Side-chain replacements in a minibinder for UPF0122 protein MCORR_v1c00630

An aspartate in a loop of the target, UPF0122 protein MCORR_v1c00630 from Entomoplasmataceae, forms hydrogen bonds with the amino-terminal end of an 80-residue minibinder. Around it lies a mostly helical site that meets the binder's first two helices. All structures and binding effects here are model predictions, so experiments might show something different.

Target sequence: MMKNRVEKNIEISKLFDCYKNLLTDKQVEYFELYFAEDLSFQEIADEKSISKTAVHDAINKIINILKDLESKLKLSEKKEKINLLLNQYESDNSKINEILQKIKEIN

Starting binder sequence: SMFLEIFEYLKVTRDPEQARDAAAIIAEMFKNRLRRKGYSPEDAERRGSDFFDRILGLAQAGDRERLARTLADAARRVLN

This is the structural model for those sequences.
């Protein structure tokens, strides 16, 4: 089934959370302007005093780097699978739930 | 705008994991907009965390009317 535009944005944002430390500071800034601050390519181009095409190419390069890293490392997929398992073991026991929360924080 | 599209997604999803994911993104976008409007990083973080808890809680409770109003009020505050 095809993913809609919102689901694709959520997926890309999760990849960014996993891999942002492997991006340059400028790449992180471009990603945040577009995906977190919801600026259009034209608005980013105006702010950075570059062409809209240069912004488009920068954003697409970042997305491709994130997708390539995930295709090889699968860190985002593994994190999601672990979180789903941890959610299945939620308990009335507060000590168990504390341990589960600490594992989620590491994951 | 993607901001408003993710609002609509959160308002209609029945999947708890999709709701959590959408709420997290909305809260991050809200924090970024507050910082752009001049809020301190600490104030933006606190307000965004409270906003996340509220919209996720409303989505989980199935209170779609209150969720829609909360999202609309947030949009008016940060988009203008």
């Amino acid at each position: 089934m095809m993913k809609n535009r919102v689901e694709k944005n959520i997926e890309i944002s999760k990849l960014f959370d996993c891999y942002k430390n492997l991006l340059t500071d400028k790449q992180v800034e471009y990603f945040e302007l577009y995906f977190a601050e919801d600026l259009s390519f034209q608005e980013i181009a105006d702010e950075k005093s570059i062409s809209k095409t240069a912004v488009h190419d920068a954003i697409n390069k970042i997305i491709n780097i994130l997708k390539d890293l995930e295709s090889k490392l699968k860190l985002s997929e593994k994190k999601e699978k672990i979180n789903l398992l941890l959610n299945q073991y939620e308990s009335d026991n507060s000590k168990i739930n504390e341990i589960l929360q600490k594992i989620k924080e590491i994951n | 705008s993607m901001f408003l599209e993710i609002f609509e997604y959160l308002k209609v999803t029945r999947d708890p994991e999709q709701a959590r994911d959408a709420a997290a993104i909305i809260a991050e976008m809200f924090k970024n907009r507050l910082r752009r409007k001049g809020y301190s990083p600490e104030d933006a973080e606190r307000r965004g965390s409270d906003f996340f808890d509220r919209i996720l809680g409303l989505a989980q409770a199935g209170d779609r009317e209150r969720l829609a109003r909360t999202l609309a009020d947030a949009a008016r505050r940060v988009l203008n």

Each variant is compared with the working design, the best so far, which at first is the starting binder.

1. Tyr9, in the binder's first helix, rests against target Val6, Glu7 and Ile10 and hydrogen-bonds to Glu7. What is the binding outcome of asparagine in place of Tyr9? Result: a large predicted reduction. The variant has no reliable bound arrangement and is set aside. Asparagine is probably too short to cover the same surface or reach the glutamate.

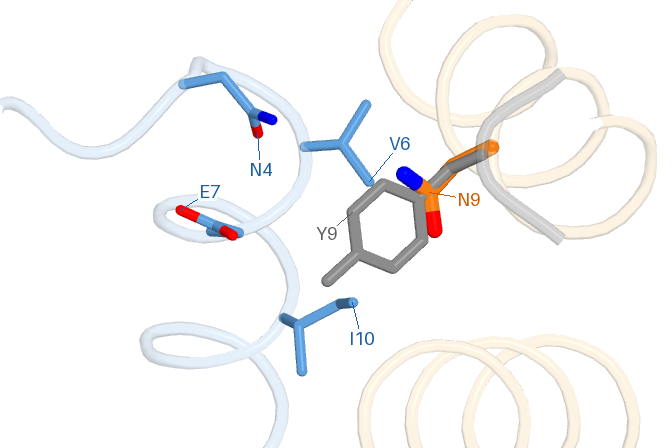
Asparagine (orange) in place of binder Tyr9 (gray), with target Val6, Glu7 and Ile10 in blue. Only one of the repeated predictions is pictured each time, with dashes for its possible hydrogen bonds; a bond that most other predictions lack is treated as absent in the text.

2. Ala22, in the binder's second helix, only grazes target Ile10. Does leucine in place of Ala22 give the target a stronger partner? Result: no, a predicted weaker one. Its placement on the target is uncertain, so the contacts offer no explanation. There may be too little room here for a larger side chain.

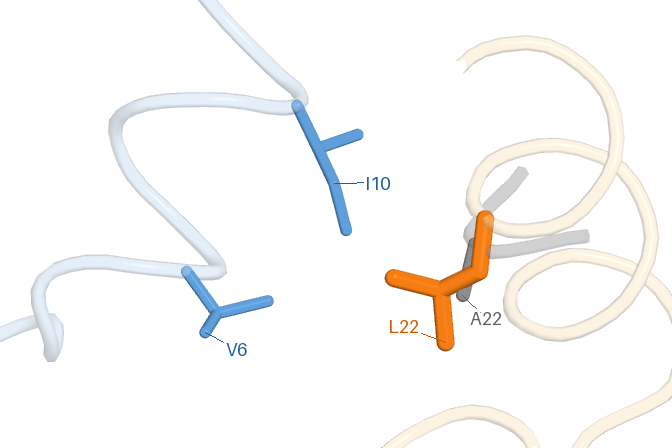
Leucine in place of binder Ala22, with target Val6 and Ile10.

3. Binder Asp21, in the second helix, touches target Ile10 and forms a salt bridge with Lys14, though it also lies near the target's negatively charged Glu80. What is the verdict on arginine in place of Asp21? Result: unfavourable, with weaker predicted binding. No dependable complex emerges. Reversing the charge plausibly turns attraction to the lysine into repulsion.

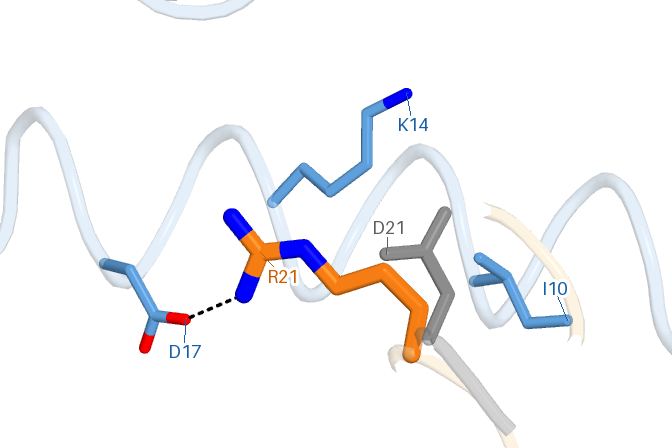
Arginine in place of binder Asp21, with target Ile10, Lys14 and Asp17.

4. Consider histidine in place of binder Tyr9, whose side chain covers target Val6 and Ile10 and bonds to Glu7. Does it raise, lower or preserve binding? Result: it lowers predicted binding. The new contacts cannot be assigned with confidence. Histidine is aromatic, but its smaller, more polar ring probably fills this space less well.

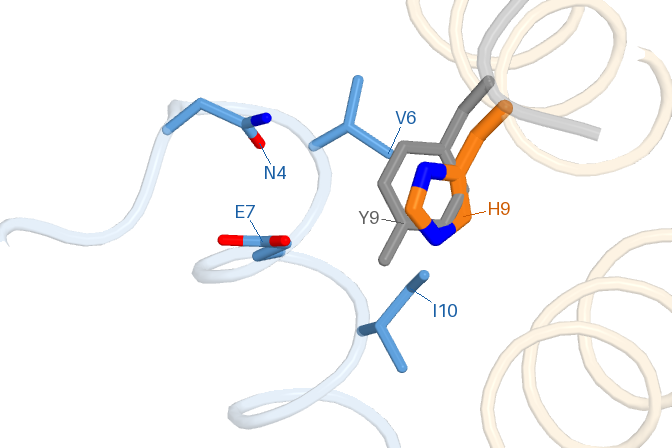
Histidine in place of binder Tyr9, with target Val6, Glu7 and Ile10.

5. Met29, in the binder's second helix, lies against target Ala36 and the loop aspartate, Asp38. What is the outcome of isoleucine in place of Met29? Result: a large predicted improvement, and this becomes the working design. Ile29 touches the same residues, while binder Asn32 and Arg33 gain hydrogen bonds to the backbone of target Ala36 and Asp38, respectively. Binder Met2 loses contact with target Arg5 and Val6, as does binder Glu17 with target Leu84. The shorter, stiffer side chain may seat the helix better against the loop.

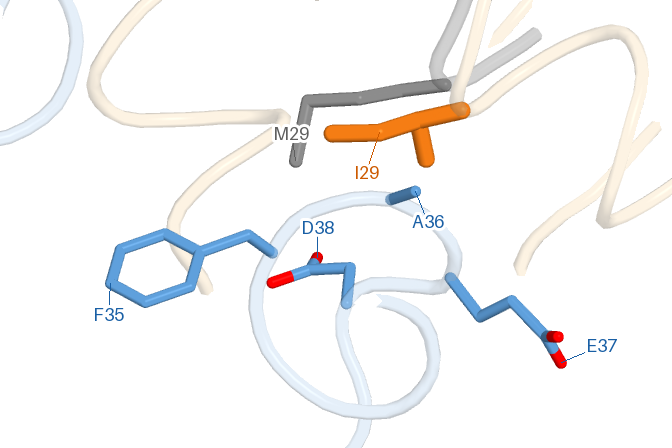
Isoleucine in place of binder Met29, with target Ala36, Glu37 and Asp38.

6. Binder Met2, in the first helix, now touches target Asn9, Tyr34 and Phe35, and its backbone bonds to Asp38. Binder Asp21 pairs with target Lys14, and binder Ala22 brushes target Ile10. Do threonine in place of Met2, phenylalanine in place of Asp21 and valine in place of Ala22 make a stronger partner? Result: no, a far weaker one is predicted, with no convincing fit to the target. A lost salt bridge, reduced packing and crowding could all contribute, but their effects cannot be separated.

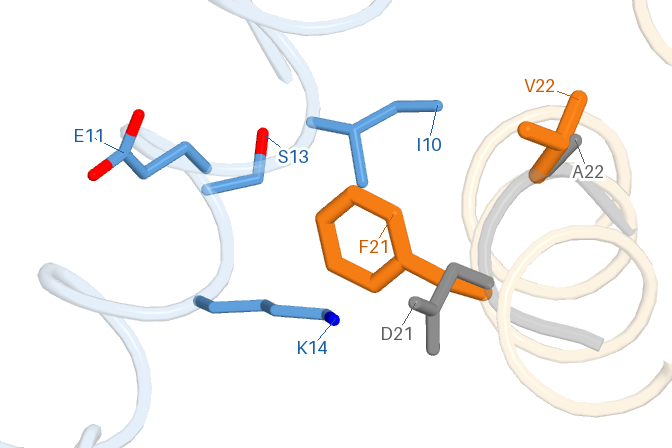
Phenylalanine and valine in place of binder Asp21 and Ala22, laid onto the earlier design's pose, with target Ile10, Ser13 and Lys14.

7. Binder Asp21 sits against target Ile10 and Lys14. What is the verdict on glutamate in place of Asp21? Result: neutral, with predicted binding about the same, so aspartate stays. Glu21 keeps the Ile10 contact and the salt bridge but approaches the like charge of target Glu80. Binder Met2 regains target Arg5 and Val6, while binder Tyr9 loses target Ile10. Negative charge seems to matter more here than exact length.

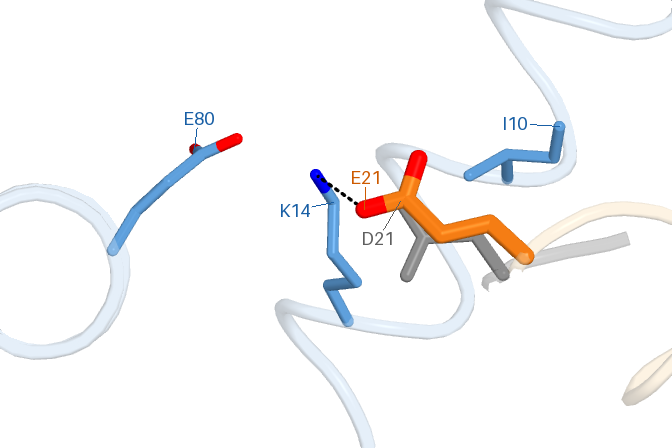
Glutamate in place of binder Asp21, with target Ile10, Lys14 and Glu80.

8. Ile6, in the binder's first helix, touches target Val6. In the second helix, Asn32 bonds to the backbone of target Ala36 and touches Glu37, while binder Arg33 bonds to the backbone of target Glu37 and Asp38. Consider leucine in place of Ile6, phenylalanine in place of Asn32 and lysine in place of Arg33. Do they raise, lower or preserve binding? Result: they lower predicted binding greatly. Leu6 adds target Ile10, and Phe32 lies against target Glu32, Ala36 and Glu37. Of the backbone bonds, only that from Lys33 to target Glu37 remains, and binder Ile29 leaves target Asp38. The added packing apparently cannot offset the disturbance at the loop, though this variant isolates no single cause.

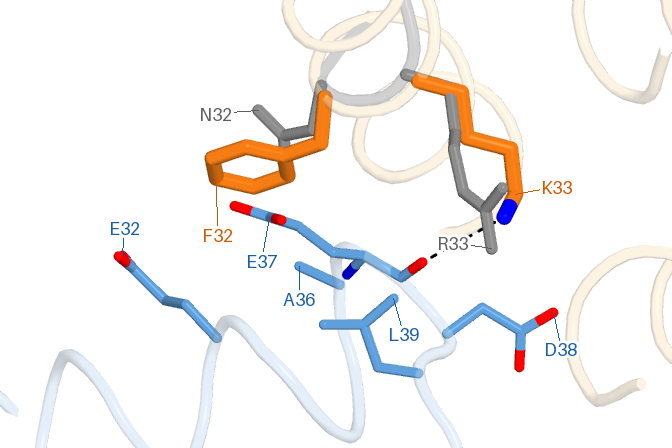
Phenylalanine and lysine in place of binder Asn32 and Arg33, with target Glu32, Ala36, Glu37 and Asp38.

9. Arg36, in the binder's second helix, forms salt bridges with target Glu37 and Glu47 and leans on Leu39. What is the binding outcome of tryptophan in place of Arg36? Result: a large predicted reduction. Trp36 still meets Leu39 and hydrogen-bonds to Glu37, but a neutral ring cannot form salt bridges. Their loss probably outweighs a new one between binder Arg33 and target Asp38.

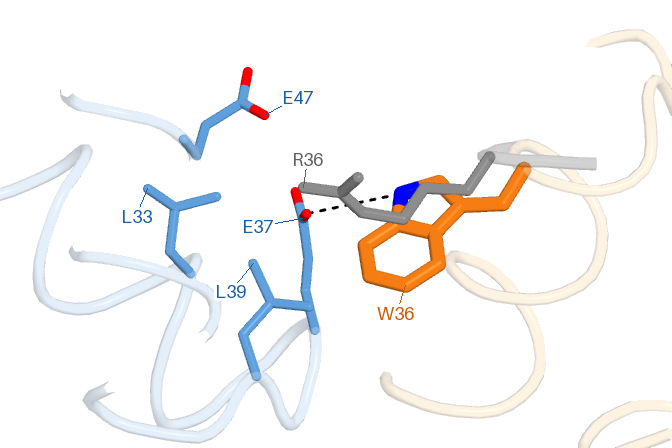
Tryptophan in place of binder Arg36, with target Glu37, Leu39 and Glu47.

10. Binder Met2 contacts target Asn9, Tyr34 and Phe35. Does leucine in place of Met2 give the target a stronger partner? Result: no, a roughly equivalent one is predicted, and methionine stays. Leu2 loses Tyr34 but keeps the other contacts, along with the backbone hydrogen bond to target Asp38. Either hydrophobic side chain appears adequate.

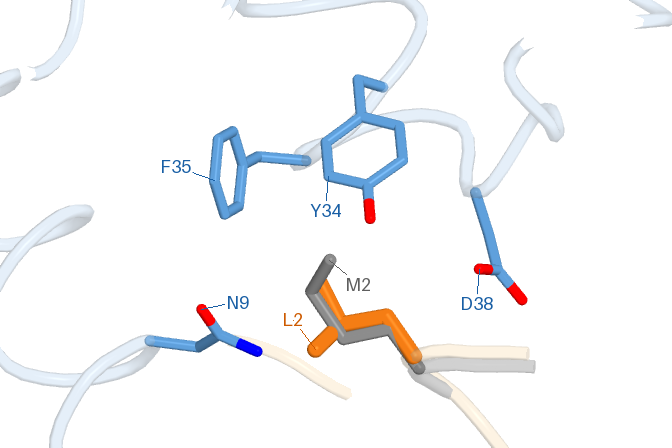
Leucine in place of binder Met2, with target Asn9, Tyr34, Phe35 and Asp38.

11. Ser1, at the binder's tip, hydrogen-bonds to target Asp38. Gln18 and Ala22, in its second helix, lightly touch target Glu7 and Ile10, respectively. What is the verdict on arginine in place of Ser1, lysine in place of Gln18 and tryptophan in place of Ala22? Result: unfavourable, with far weaker predicted binding and no trustworthy bound structure. Losing serine's bond or forcing a bulky ring into position 22 could be responsible, but neither is tested alone.

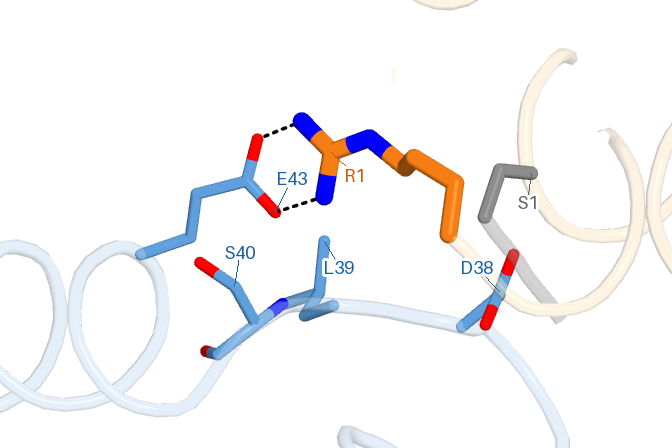
Arginine in place of binder Ser1, with target Asp38, Leu39, Ser40 and Glu43.

12. Binder Asn32 bonds to the backbone of target Ala36 and rests on Glu37. Consider phenylalanine in place of Asn32 by itself. Does it raise, lower or preserve binding? Result: it sharply lowers predicted binding, leaving the binder's position uncertain. The ring cannot supply the amide's hydrogen bond and may be too bulky. This replacement could account for much of the loss in variant 8.

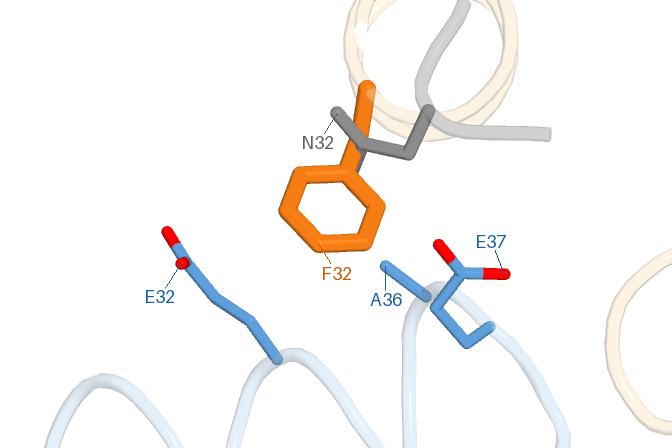
Phenylalanine in place of binder Asn32, with target Glu32, Ala36 and Glu37.

13. Binder Tyr9 combines ring contacts to target Val6, Glu7 and Ile10 with a hydrogen bond to Glu7. What is the outcome of phenylalanine in place of Tyr9? Result: a reduction in predicted binding. Phe9 keeps the ring contacts but loses the bond, and binder Gln18 bonds to that glutamate instead. Tyrosine's hydroxyl thus appears to contribute something that this substitute bond does not restore.

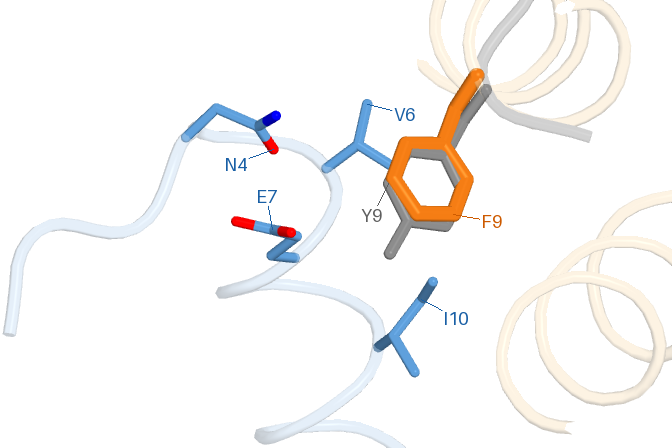
Phenylalanine in place of binder Tyr9, with target Val6, Glu7 and Ile10.

14. Binder Met2 meets target Asn9, Tyr34 and Phe35. In the second helix, binder Glu17 hydrogen-bonds to target Asn87, and binder Arg36 pairs with target Glu37 and Glu47. Do leucine in place of Met2 and methionine in place of both Glu17 and Arg36 make a stronger partner? Result: no, a far weaker one is predicted, without a reliable placement. Leu2 alone is neutral, so suspicion falls on the methionines. Loss of the arginine's charge would fit variant 9.

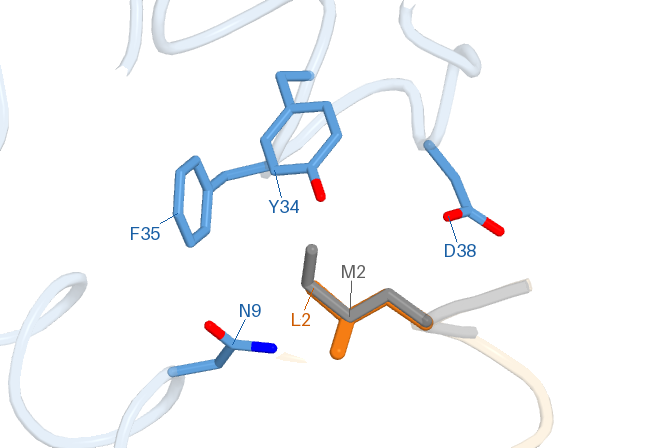
Leucine in place of binder Met2, with target Asn9, Tyr34, Phe35 and Asp38.

15. Binder Arg33 hydrogen-bonds to the backbone of target Glu37 and Asp38. What is the verdict on lysine in place of Arg33 alone? Result: favourable, as predicted binding improves, and Lys33 joins Ile29 in the working design. The lysine lies against Asp38 without those bonds, while binder Met2 regains target Arg5 and Val6. The contacts do not clearly explain the gain, though a slimmer side chain may let the binder settle better.

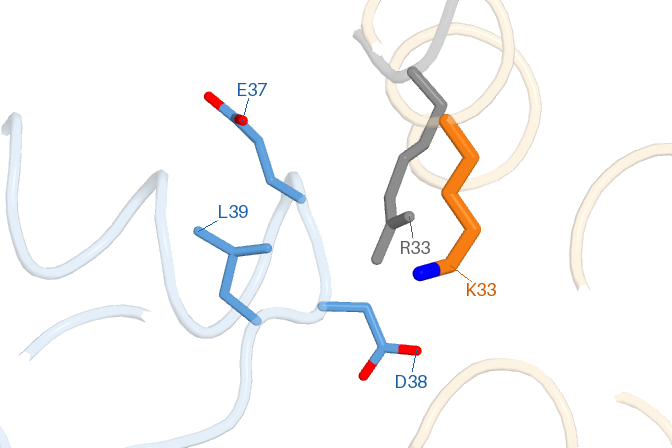
Lysine in place of binder Arg33, with target Glu37, Asp38 and Leu39.

16. Binder Ile6 touches target Val6, while Gln18 and Glu28, in the binder's second helix, skim target Glu7 and Ala36, respectively. Consider leucine in place of both Ile6 and Gln18, with threonine in place of Glu28. Do they raise, lower or preserve binding? Result: they raise predicted binding, and all three are kept. Leu6 retains target Val6, both leucines reach target Ile10, and Thr28 stays at the margin. Better burial of Ile10 is a plausible reason, although no replacement can be credited individually.

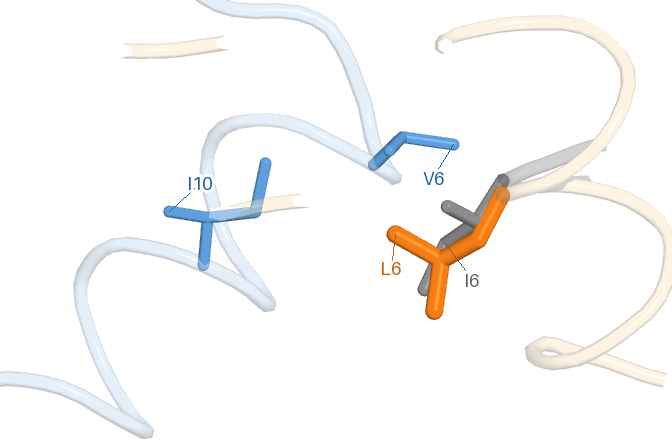
Leucine in place of binder Ile6, with target Val6 and Ile10.

Variant 16 is the best design overall and is predicted to bind far better than the start. It carries Leu6, Leu18, Thr28, Ile29 and Lys33.

Final binder sequence: SMFLELFEYLKVTRDPELARDAAAIIATIFKNKLRRKGYSPEDAERRGSDFFDRILGLAQAGDRERLARTLADAARRVLN

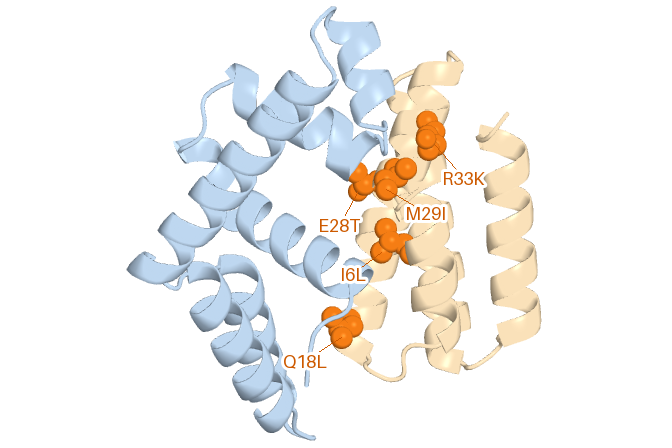
The whole final complex, with the target pale blue, the binder pale orange and side chains that differ from the start as orange spheres.

The predictions favor a binder that covers target Val6 and Ile10 with nonpolar side chains and meets the polar groups nearby. Tyrosine at binder position 9 does both, and leucines at 6 and 18 add cover, though their benefit is seen only together with Thr28. Binder position 21 suits either acidic residue, facing target Lys14, and position 2 accepts methionine or leucine.

At the target's Asp38 loop, the predictions favor hydrogen bonds from the binder's amino-terminal end, isoleucine at 29 and asparagine at 32. They also favor lysine at 33, which bonds to the backbone of target Glu37 in the final complex, and arginine at 36 to pair with target Glu37 and Glu47. They weigh against shrinking the binder's Tyr9 or removing its hydroxyl, reversing the charge at 21, enlarging Ala22, and putting aromatic bulk at 32 or 36.